# Notebook: a nanobody against a bacterial toxin, edit by edit

The target is a bacterial protein annotated as a toxin, and the sequence shown may be only one of its domains. The binder is a nanobody, a single antibody domain that makes contact mainly through three loops, CDR1 to CDR3. Nothing described here has been made or tested in a laboratory: structures and binding effects alike are computed predictions.

Target sequence: MKVHKSALKHGIPEEDSIYAATWALWIEDLDEDSPARQLRLGFDQSGRLLEIVLLVFDSGNELIIHSMKARPHMKNLLP

Starting binder sequence: QVKLQESGGGLVQPGESLTLSCAVSVRGIRIDVLGWYRQAPGKQREMVASILSRGTTIYLDSVKGRFTVSRDNTKNTVKLQMNSLKPEDTAIYYCNAENLDEDEDDDYWGQGTQVTVSS

In silico complex, binder last:
Amino acid sequence: MKVHKSALKHGIPEEDSIYAATWALWIEDLDEDSPARQLRLGFDQSGRLLEIVLLVFDSGNELIIHSMKARPHMKNLLP
Amino acid sequence: QVKLQESGGGLVQPGESLTLSCAVSVRGIRIDVLGWYRQAPGKQREMVASILSRGTTIYLDSVKGRFTVSRDNTKNTVKLQMNSLKPEDTAIYYCNAENLDEDEDDDYWGQGTQVTVSS
């Protein structure tokens, strides 16, 4: 799993984005296209909930393209 | 380009229903979330209801069970069915469209429609 530079613009450290995406509590495909685009919600190591968009390539490689502190209403997706 | 146009606002009495509609015109941009926000005078704008492209819905807790968001992909419309309206629901209601891998400042907004529930 790698982090694209576009995912750095909100100041989330690369390692925090990877951690939150790896242990995500919520994963949803945003469309049916390829590569797959996924919304993921997961906590970073500091306990912040992150709102992440991630690409899943046909090879199985994963690339985080967006990462930010989750907006308050996104918490309503969590079980 | 994304163009959003709301309709269906008005003045109603408590317990009555309204249906808001949003005409969505999208050109060259992927939209992941469509939904409704509201803002009352002196208050912050708040998400009321959203629907993701695959049908998952999110609701503000105070409207859950009373409001239903839906989309018609063939007509490019998003609707908000508002039942059991209360004076606390009085606000300007905005249609909103988002691409989740873009900045929040790049979200798209309608002009708003006034909903007034008399006390």

Numbering is sequential along each chain, not an antibody scheme.

## The site

The target offers a charged loop, Leu30 to Asp33, with acidic Asp31, Glu32 and Asp33. Beside it lie basic Arg37 and the strand residues Leu39, Glu51 and Val53. Lys9 and His10 sit at one edge, Arg71 in a loop, and His73, Met74, Asn76 and Leu77 on a helix.

In the starting model, binder Arg30 (CDR1) pairs with target Asp31 and Asp33, and binder Asp32 with target Arg37. In CDR2, Arg54 pairs with Glu32, Thr56 hydrogen-bonds to Glu28, and Ile58 rests on Leu77. In CDR3, Glu98 pairs with Arg71, Asp101 with Arg37 and Asp103 with Lys9, while Leu100 sits against Leu30 and Leu39. This design is the first reference. Each step edits the current reference, and only an improvement replaces it.

## Step 1: S53R and L100Y

S53R is in CDR2, where Ser53 hydrogen-bonds to the backbone of target Leu30. L100Y is in CDR3, where Leu100 packs against Leu30 and Leu39.

The pair is superior by the score, and both edits carry forward. Arg53 now lies against Asp31. Tyr100 keeps both leucines, adds Glu51, Val53 and His66, and hydrogen-bonds to Glu51 and Arg71. A likely reason is that tyrosine combines an aromatic surface with a polar group, which suits a patch that is part greasy, part charged.

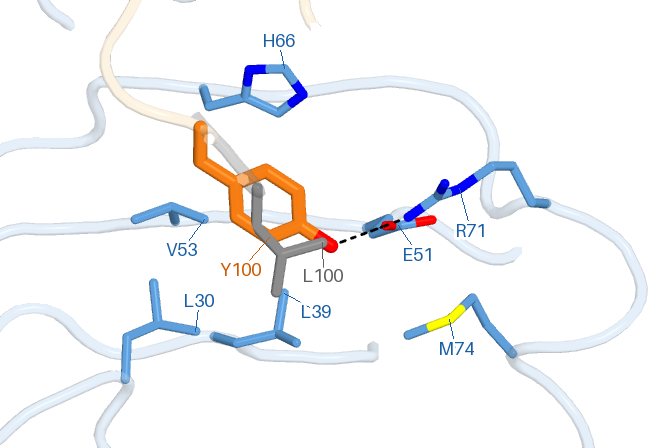
Close-up of L100Y, with the old side chain in gray, the new one in orange and target residues Leu30, Leu39, Glu51, Val53, His66, Arg71 and Met74 in blue. Dashes in these pictures mark polar contacts in a single prediction; the text counts only contacts that most of the models share.

## Step 2: L52G and R53W

Both edits are in CDR2. Leu52 makes only light contact with target Trp26, Glu28 and Leu39; Arg53 lies against Asp31.

The modelled interaction gets much weaker, and the reference stands. Gly52 reaches nothing on the target, while Trp53 covers Leu30 and Asp31. The extra contact does not compensate, perhaps because tryptophan brings no positive charge to an acidic loop.

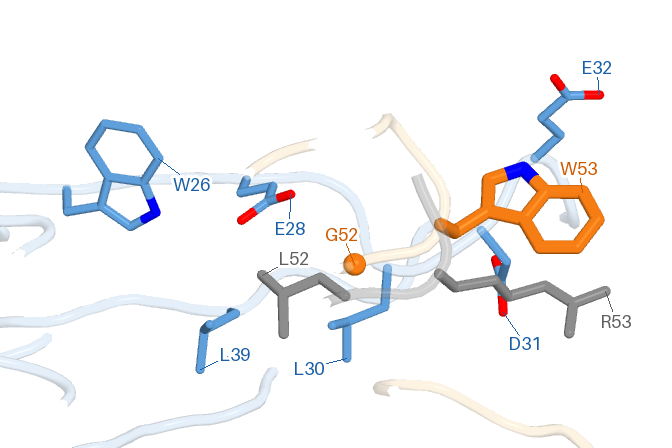
Close-up of R53W and L52G with target residues Trp26, Glu28, Leu30, Asp31, Glu32 and Leu39.

## Step 3: D32T, R53K, T56N and Y59F

Asp32 in CDR1 packs on target Leu30 and pairs with Arg37, though it also sits near like-charged Asp31. In CDR2, Arg53 lies against Asp31, Thr56 hydrogen-bonds to Glu28, and the backbone of Tyr59 hydrogen-bonds to Asn76.

The calculation strongly disfavors this set, and the reference is unchanged. The model does not place the new side chains reliably, so their contacts cannot be read. One plausible factor is D32T, since threonine has no charge to offer Arg37.

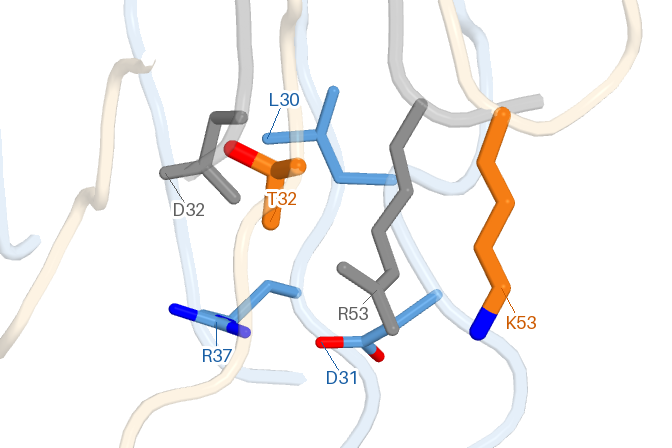
Close-up of D32T and R53K with target residues Leu30, Asp31 and Arg37.

## Step 4: D32M and R54N

Asp32 has the contacts just described. Arg54, in CDR2, packs on target Asp29 and Leu30 and pairs with Glu32.

The pair is inferior by the score and is dropped. Met32 still covers Leu30 and Arg37, and Asn54 hydrogen-bonds to the backbone of Asp29, but both salt bridges are gone. Contacts from Arg53, Thr56 and Tyr59 also disappear. Losing charge at two paired positions probably contributes.

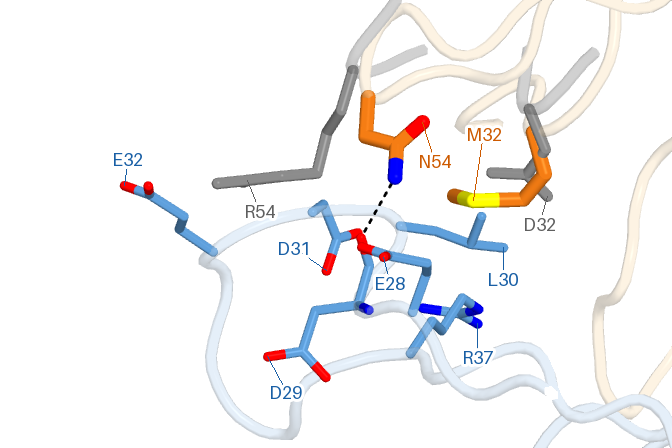
Close-up of R54N and D32M with target residues Glu28, Asp29, Leu30, Asp31, Glu32 and Arg37.

## Step 5: R30E, R53V, T57M and E102Q

Arg30 in CDR1 pairs with target Asp31 and Asp33 but lies near like-charged Arg37. Arg53 rests on Asp31, Thr57 grazes Leu77, and the backbone of Glu102 in CDR3 hydrogen-bonds to Lys9.

Together these edits are expected to hurt badly, and none is kept. Glu30 gains a pairing with Arg37 but now faces Asp31 and Asp33 with the same charge. Val53 only brushes Leu30. Position 57 still makes slight contact, and the backbone bond at 102 survives. Removing positive charge beside the acidic loop is the likeliest problem.

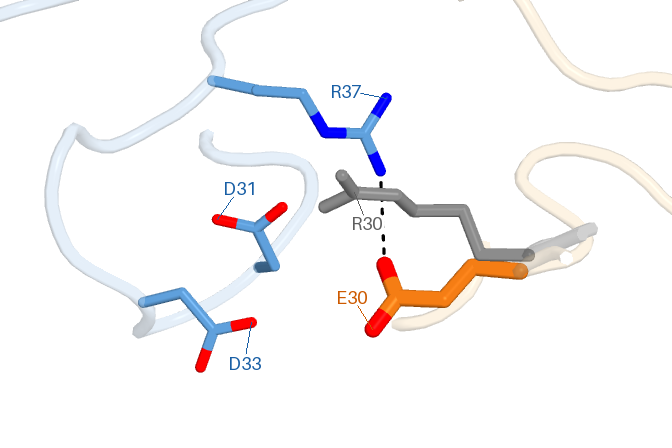
Close-up of R30E with target residues Asp31, Asp33 and Arg37.

## Step 6: Y100V and D103E

Both edits are in CDR3. Tyr100 packs on target Leu30, Leu39, Glu51, Val53 and His66 and hydrogen-bonds to Glu51 and Arg71. Asp103 makes light contact with Ser6 and Lys9.

The result is far inferior by the score, so the reference stays. Val100 keeps only Leu30 and Val53, plus a backbone hydrogen bond to His66; Glu103 just grazes Lys9. Valine is smaller and has no polar side-chain group, which would fit the lost contacts.

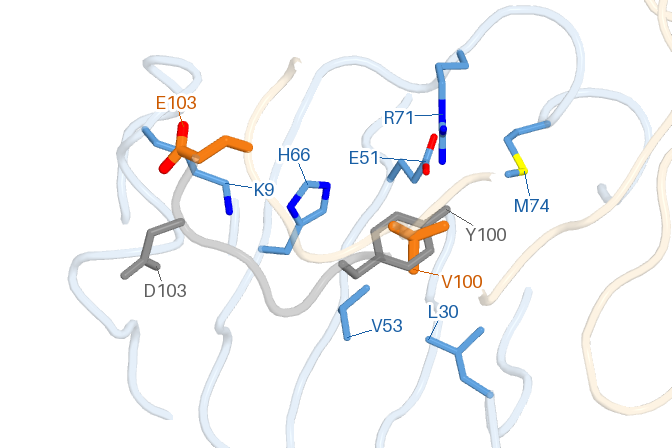
Close-up of Y100V and D103E with target residues Lys9, Leu30, Glu51, Val53, His66, Arg71 and Met74.

## Step 7: D101W and D106L

Both CDR3 residues carry charge: Asp101 pairs with target Arg37, and Asp106 with Lys9.

The calculation finds practically no difference, and the reference is retained. Trp101 makes slight contact with Ile65, and Leu106 finds no lasting partner. Two modelled salt bridges vanish without a clear penalty. The contacts do not explain why; these pairings may simply contribute little.

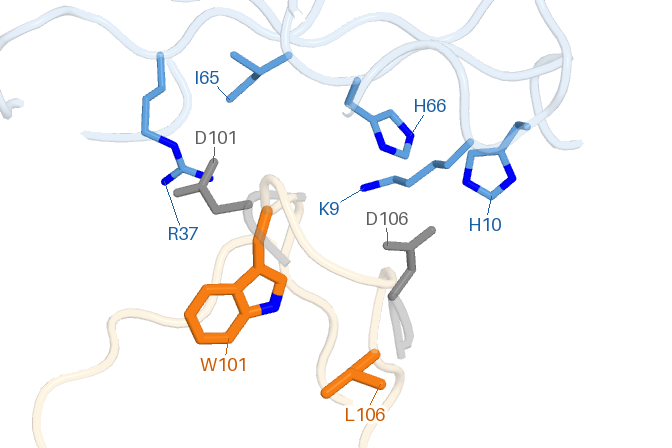
Close-up of D101W and D106L with target residues Lys9, His10, Arg37, Ile65 and His66.

## Step 8: I58E and Y59L

These are neighbors in CDR2. Ile58 packs on target His73, Met74 and Leu77; the backbone of Tyr59 hydrogen-bonds to Asn76.

The modelled interaction gets weaker, and neither edit is kept. Glu58 hydrogen-bonds to His73 and still touches Leu77, but loses Met74. Leu59 makes no lasting contact, and Arg53 lets go of Asp31. A charged side chain is probably a poor match for the greasy Met74 and Leu77.

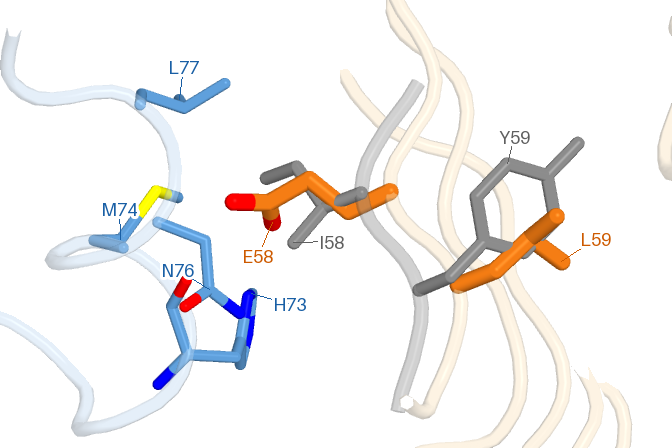
Close-up of I58E and Y59L with target residues His73, Met74, Asn76 and Leu77.

## Step 9: D32L and R54W

Asp32 pairs with target Arg37 and packs on Leu30. Arg54 pairs with Glu32 and packs on Asp29 and Leu30.

This combination is strongly disfavored by the calculation, leaving the reference in place. Leu32 covers Leu30 and Arg37, and Trp54 covers Asp31 and Glu32, so contact remains but both salt bridges are lost. Tyr100 also loses its contacts with Leu39 and Glu51. Uncharged side chains probably serve these charged partners less well.

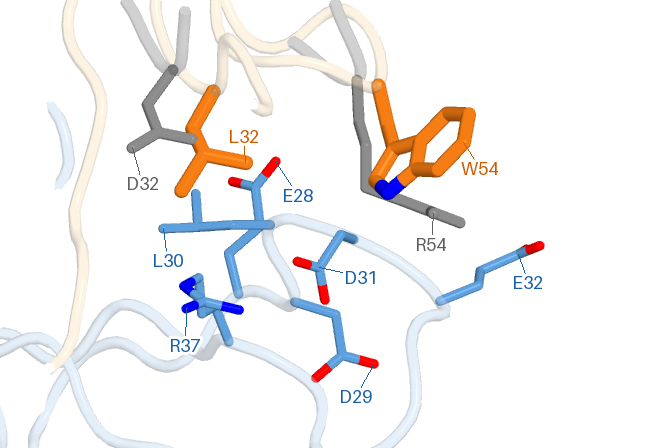
Close-up of R54W and D32L with target residues Glu28, Asp29, Leu30, Asp31, Glu32 and Arg37.

## Step 10: T56P and D105I

Thr56 in CDR2 hydrogen-bonds to target Glu28. Asp105 in CDR3 has no lasting contact.

The pair is favored by the calculation, and both edits join the reference. Pro56 packs on Trp26 and Glu28, while Ile105 settles on Met68 and Arg71. Arg53 now pairs with Glu32, and Arg54 with Glu28. New nonpolar contact with Trp26 and Met68 may help, though the two edits cannot be separated.

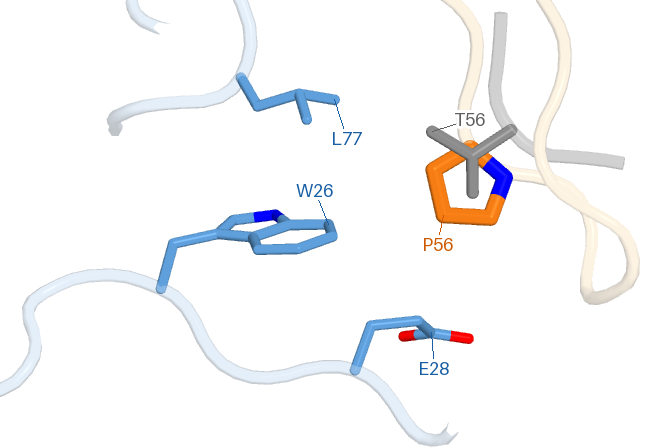
Close-up of T56P with target residues Trp26, Glu28 and Leu77.

## Step 11: R53Y, E98L, D103Y and E104N

Arg53 packs on target Asp31 and pairs with Glu32. In CDR3, Glu98 pairs with Arg71; Asp103 pairs with Lys9, packs on Ser6 and makes a backbone hydrogen bond to His10; Glu104 lightly touches His10 and His66.

The set is inferior by the score, and the reference remains. Tyr53 keeps Asp31 only, Leu98 merely grazes Arg71, and Tyr103 retains just a backbone hydrogen bond, now to Lys9. Asn104 touches Lys9 lightly. Three salt bridges disappear together, a reasonable explanation for the decline.

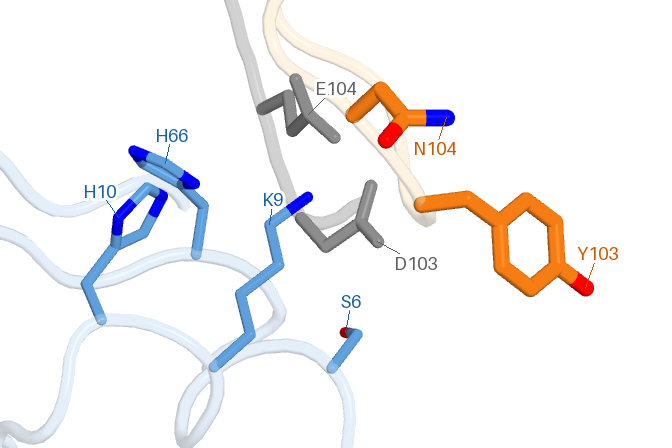
Close-up of D103Y and E104N with target residues Ser6, Lys9, His10 and His66.

## Step 12: Y100L and D103E

Tyr100 spans target Leu30, Leu39, Glu51, Val53 and His66, with hydrogen bonds to Glu51 and Arg71. Asp103 pairs with Lys9.

The modelled interaction gets much weaker; both edits are discarded. Leu100 retains Leu30 and Leu39 alone. Glu103, despite keeping the charge, only grazes Lys9 and His10. Asp101 regains a pairing with Arg37, but that does not rescue the score. Leucine's lack of a polar group is one likely cause.

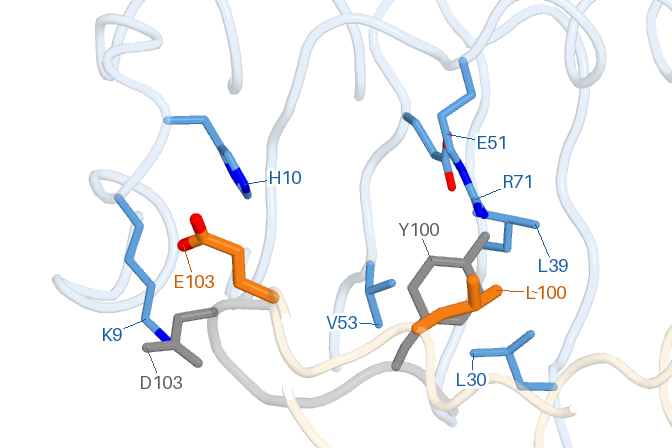
Close-up of Y100L and D103E with target residues Lys9, His10, Leu30, Leu39, Glu51, Val53 and Arg71.

## Step 13: L52Y and Y100Q

Leu52 now packs on target Trp26, and Tyr100 keeps its broad contacts and two hydrogen bonds.

The pair is expected to hurt greatly, and the reference stands. Neither new side chain has a dependable modelled position, so no contact can be blamed. Glutamine is polar but lacks tyrosine's aromatic ring, which may matter at 100.

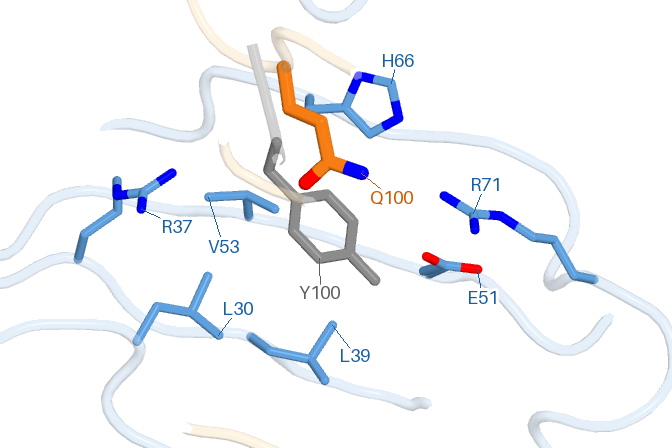
Close-up of Y100Q with target residues Leu30, Arg37, Leu39, Glu51, Val53, His66 and Arg71.

## Step 14: R30L, L52A, R54P and P56S

Arg30 pairs with target Glu32 and Asp33, Leu52 packs on Trp26, Arg54 pairs with Glu28 and Glu32, and Pro56 packs on Trp26 and Glu28.

The calculation disfavors the set by a wide margin, and nothing carries forward. Leu30 has no lasting contact, Ala52 touches Glu28, Pro54 covers the loop without charge, and Ser56 hydrogen-bonds to Glu28. Arg53 loses Glu32 and ends up near like-charged Arg37. The loss of positive charge opposite acidic residues is a probable cause.

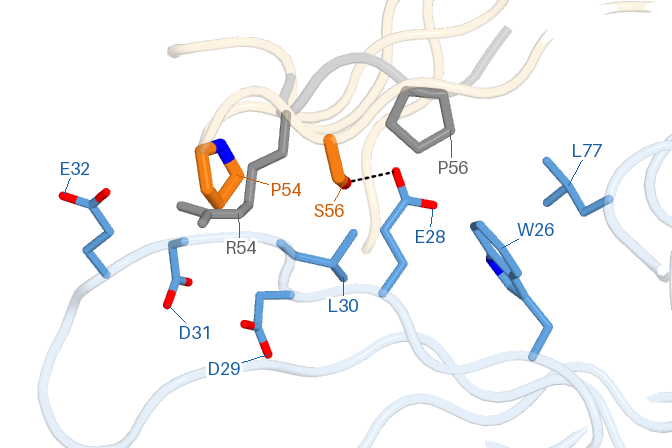
Close-up of R54P and P56S with target residues Trp26, Glu28, Asp29, Leu30, Asp31, Glu32 and Leu77.

## Step 15: R30K and Y100L

Arg30 pairs with target Glu32 and Asp33; Tyr100 has the contacts listed earlier.

This version is inferior by the score, so the reference is kept. Lys30 still pairs with acidic residues, now Asp31 and Asp33. Leu100 again holds only Leu30 and Leu39, and Ile105 loses Met68 and Arg71. Since charge at 30 is preserved, the reduced contact at 100 is the more likely weakness, though the step does not prove it.

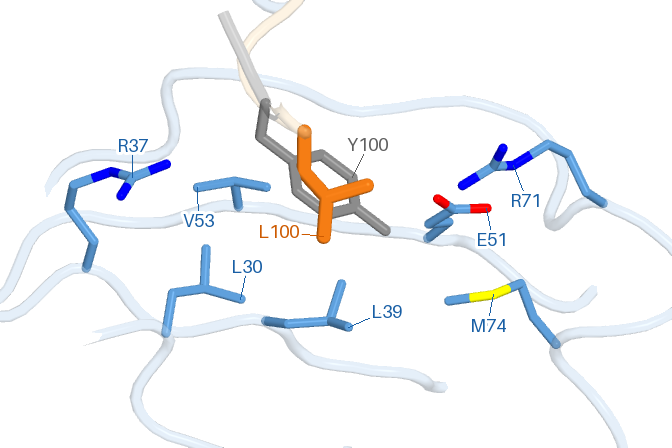
Close-up of Y100L with target residues Leu30, Arg37, Leu39, Glu51, Val53, Arg71 and Met74.

## Step 16: L52F, P56R, E102A and D106Y

Leu52 packs on target Trp26, and Pro56 on Trp26 and Glu28. The backbone of Glu102 hydrogen-bonds to Ser6; Asp106 has no lasting contact.

The set is far inferior by the score and is rejected. Phe52 spreads over Glu28, Leu30, Leu39 and Leu77, and Arg56 pairs with Glu28. Yet Arg54 loses Glu28, Tyr100 loses His66, and Ala102 makes only light contacts. Tyr106 still touches nothing lasting. Larger side chains at 52 and 56 may disturb their neighbors.

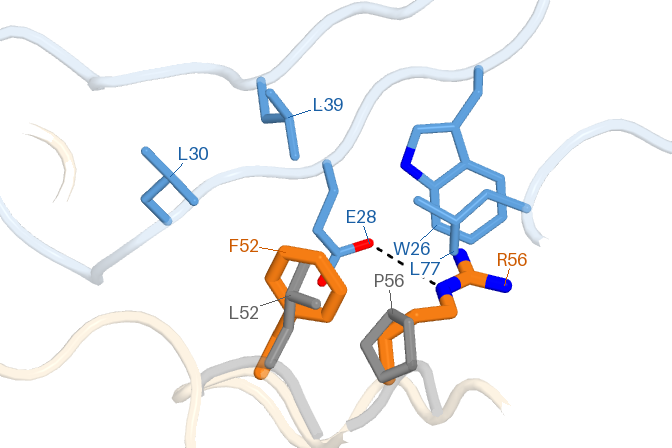
Close-up of L52F and P56R with target residues Trp26, Glu28, Leu30, Leu39 and Leu77.

## Step 17: R30T, N99R, E102A and D107Q

Arg30 pairs with target Glu32 and Asp33. In CDR3, the backbone of Glu102 hydrogen-bonds to Ser6, while Asn99 and Asp107 have no lasting contact.

The set is superior by the score, and all four edits enter the reference. Thr30 hydrogen-bonds to Asp31, Ala102 forms a backbone-to-backbone hydrogen bond with His66, and Gln107 lightly touches Arg71. Arg99 lies near like-charged Arg37, which looks unhelpful. The contacts do not clearly explain the gain, nor show which edit matters.

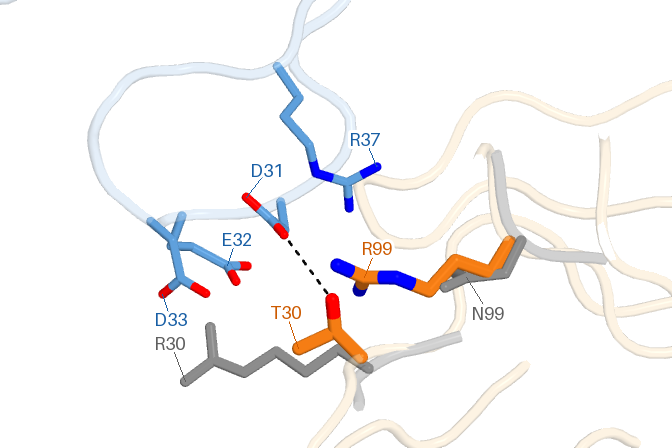
Close-up of R30T and N99R with target residues Asp31, Glu32, Asp33 and Arg37.

## Step 18: Y100K and I105V

Tyr100 packs on target Leu30, Leu39, Glu51 and Val53, hydrogen-bonds to Glu51 and Arg71, and adds a backbone hydrogen bond to Arg37. Ile105 packs on Met68 and Arg71.

The modelled interaction gets much weaker, and the reference is unchanged. Lys100 pairs with Glu51 but sits near like-charged Arg71; Val105 shifts to His66. Repulsion from Arg71 may offset the new pairing.

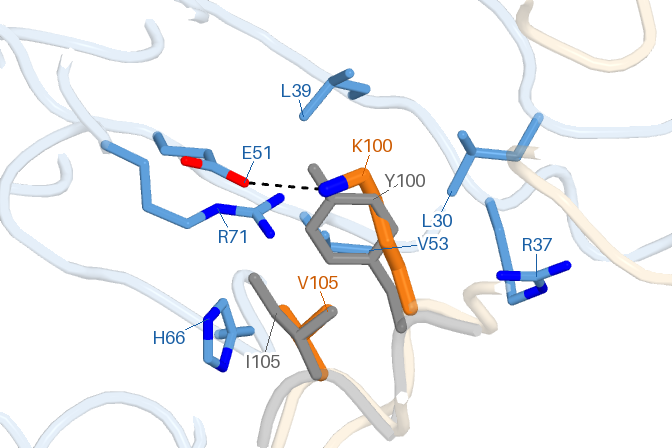
Close-up of Y100K and I105V with target residues Leu30, Arg37, Leu39, Glu51, Val53, His66 and Arg71.

## Step 19: R53S and Y100L

Arg53 packs on target Asp31 and pairs with Glu32. Tyr100 has the same contacts as in the previous step. These edits restore the starting residues at both positions.

The reversal is strongly disfavored by the calculation, and the reference holds. Ser53 hydrogen-bonds to the backbone of Leu30, and Leu100 packs on Leu30 and Leu39 while keeping its backbone bond to Arg37. The polar side-chain contacts of both residues with Glu32, Glu51 and Arg71 are gone, a likely reason.

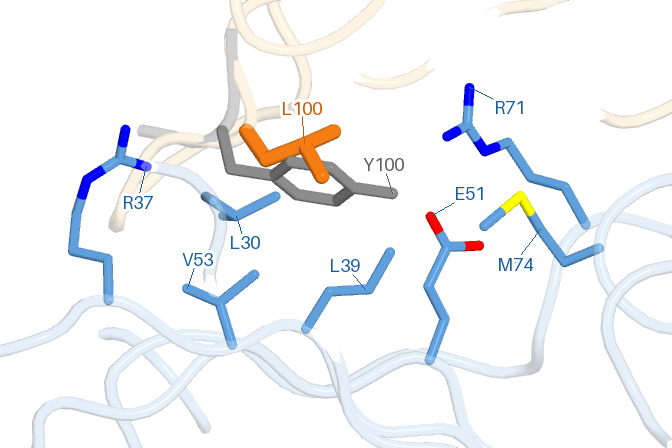
Close-up of Y100L with target residues Leu30, Arg37, Leu39, Glu51, Val53, Arg71 and Met74.

## The final design

The best design is the reference from step 17, predicted to be far superior to the start. It carries R30T, S53R, T56P, N99R, L100Y, E102A, D105I and D107Q.

Final binder sequence: QVKLQESGGGLVQPGESLTLSCAVSVRGITIDVLGWYRQAPGKQREMVASILRRGPTIYLDSVKGRFTVSRDNTKNTVKLQMNSLKPEDTAIYYCNAERYDADEIDQYWGQGTQVTVSS

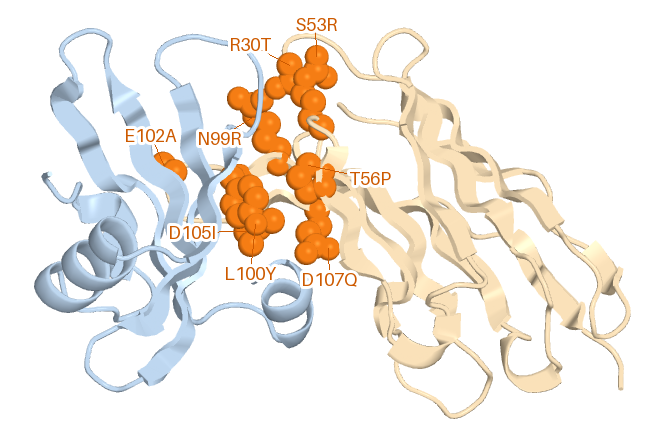
The whole final complex, with the target in pale blue, the binder in pale orange and the side chains that differ from the start as orange spheres.

## What this target wants from a binder

Every step changes at least two residues, so these lessons describe what the predictions favor, not proven single-residue effects.

The clearest signal is at binder position 100. Tyrosine arrives in an improving step, and every design replacing it with valine, leucine, glutamine or lysine is predicted to be worse, whatever accompanies the change. The patch around target Leu30, Leu39, Glu51, Val53 and Arg71 appears to want an aromatic side chain that can also hydrogen-bond.

The acidic loop favors arginine at 53 and 54, which in the final model pair with Glu32 and Glu28. Uncharged replacements lose in every combination tried, as does lysine at 53. Aspartate at 32 suits Arg37; threonine, methionine and leucine all fall in losing sets. Position 30 is less strict: threonine appears in the best design, while glutamate there faces like charge.

Around Trp26, proline at 56 and leucine at 52 are favored, and bulkier or smaller choices at 52 lose in company. Isoleucine at 58 suits the helix near Leu77 better than glutamate, and isoleucine at 105 suits Met68. Aspartate at 103 and glutamate at 98 match Lys9 and Arg71, though their replacements were never tested alone.

What to avoid is trading a charged partner for mere bulk, or placing like charges together without compensation. Nor should contacts simply be counted: the pairings of Asp101 and Asp106 vanish at no clear predicted cost.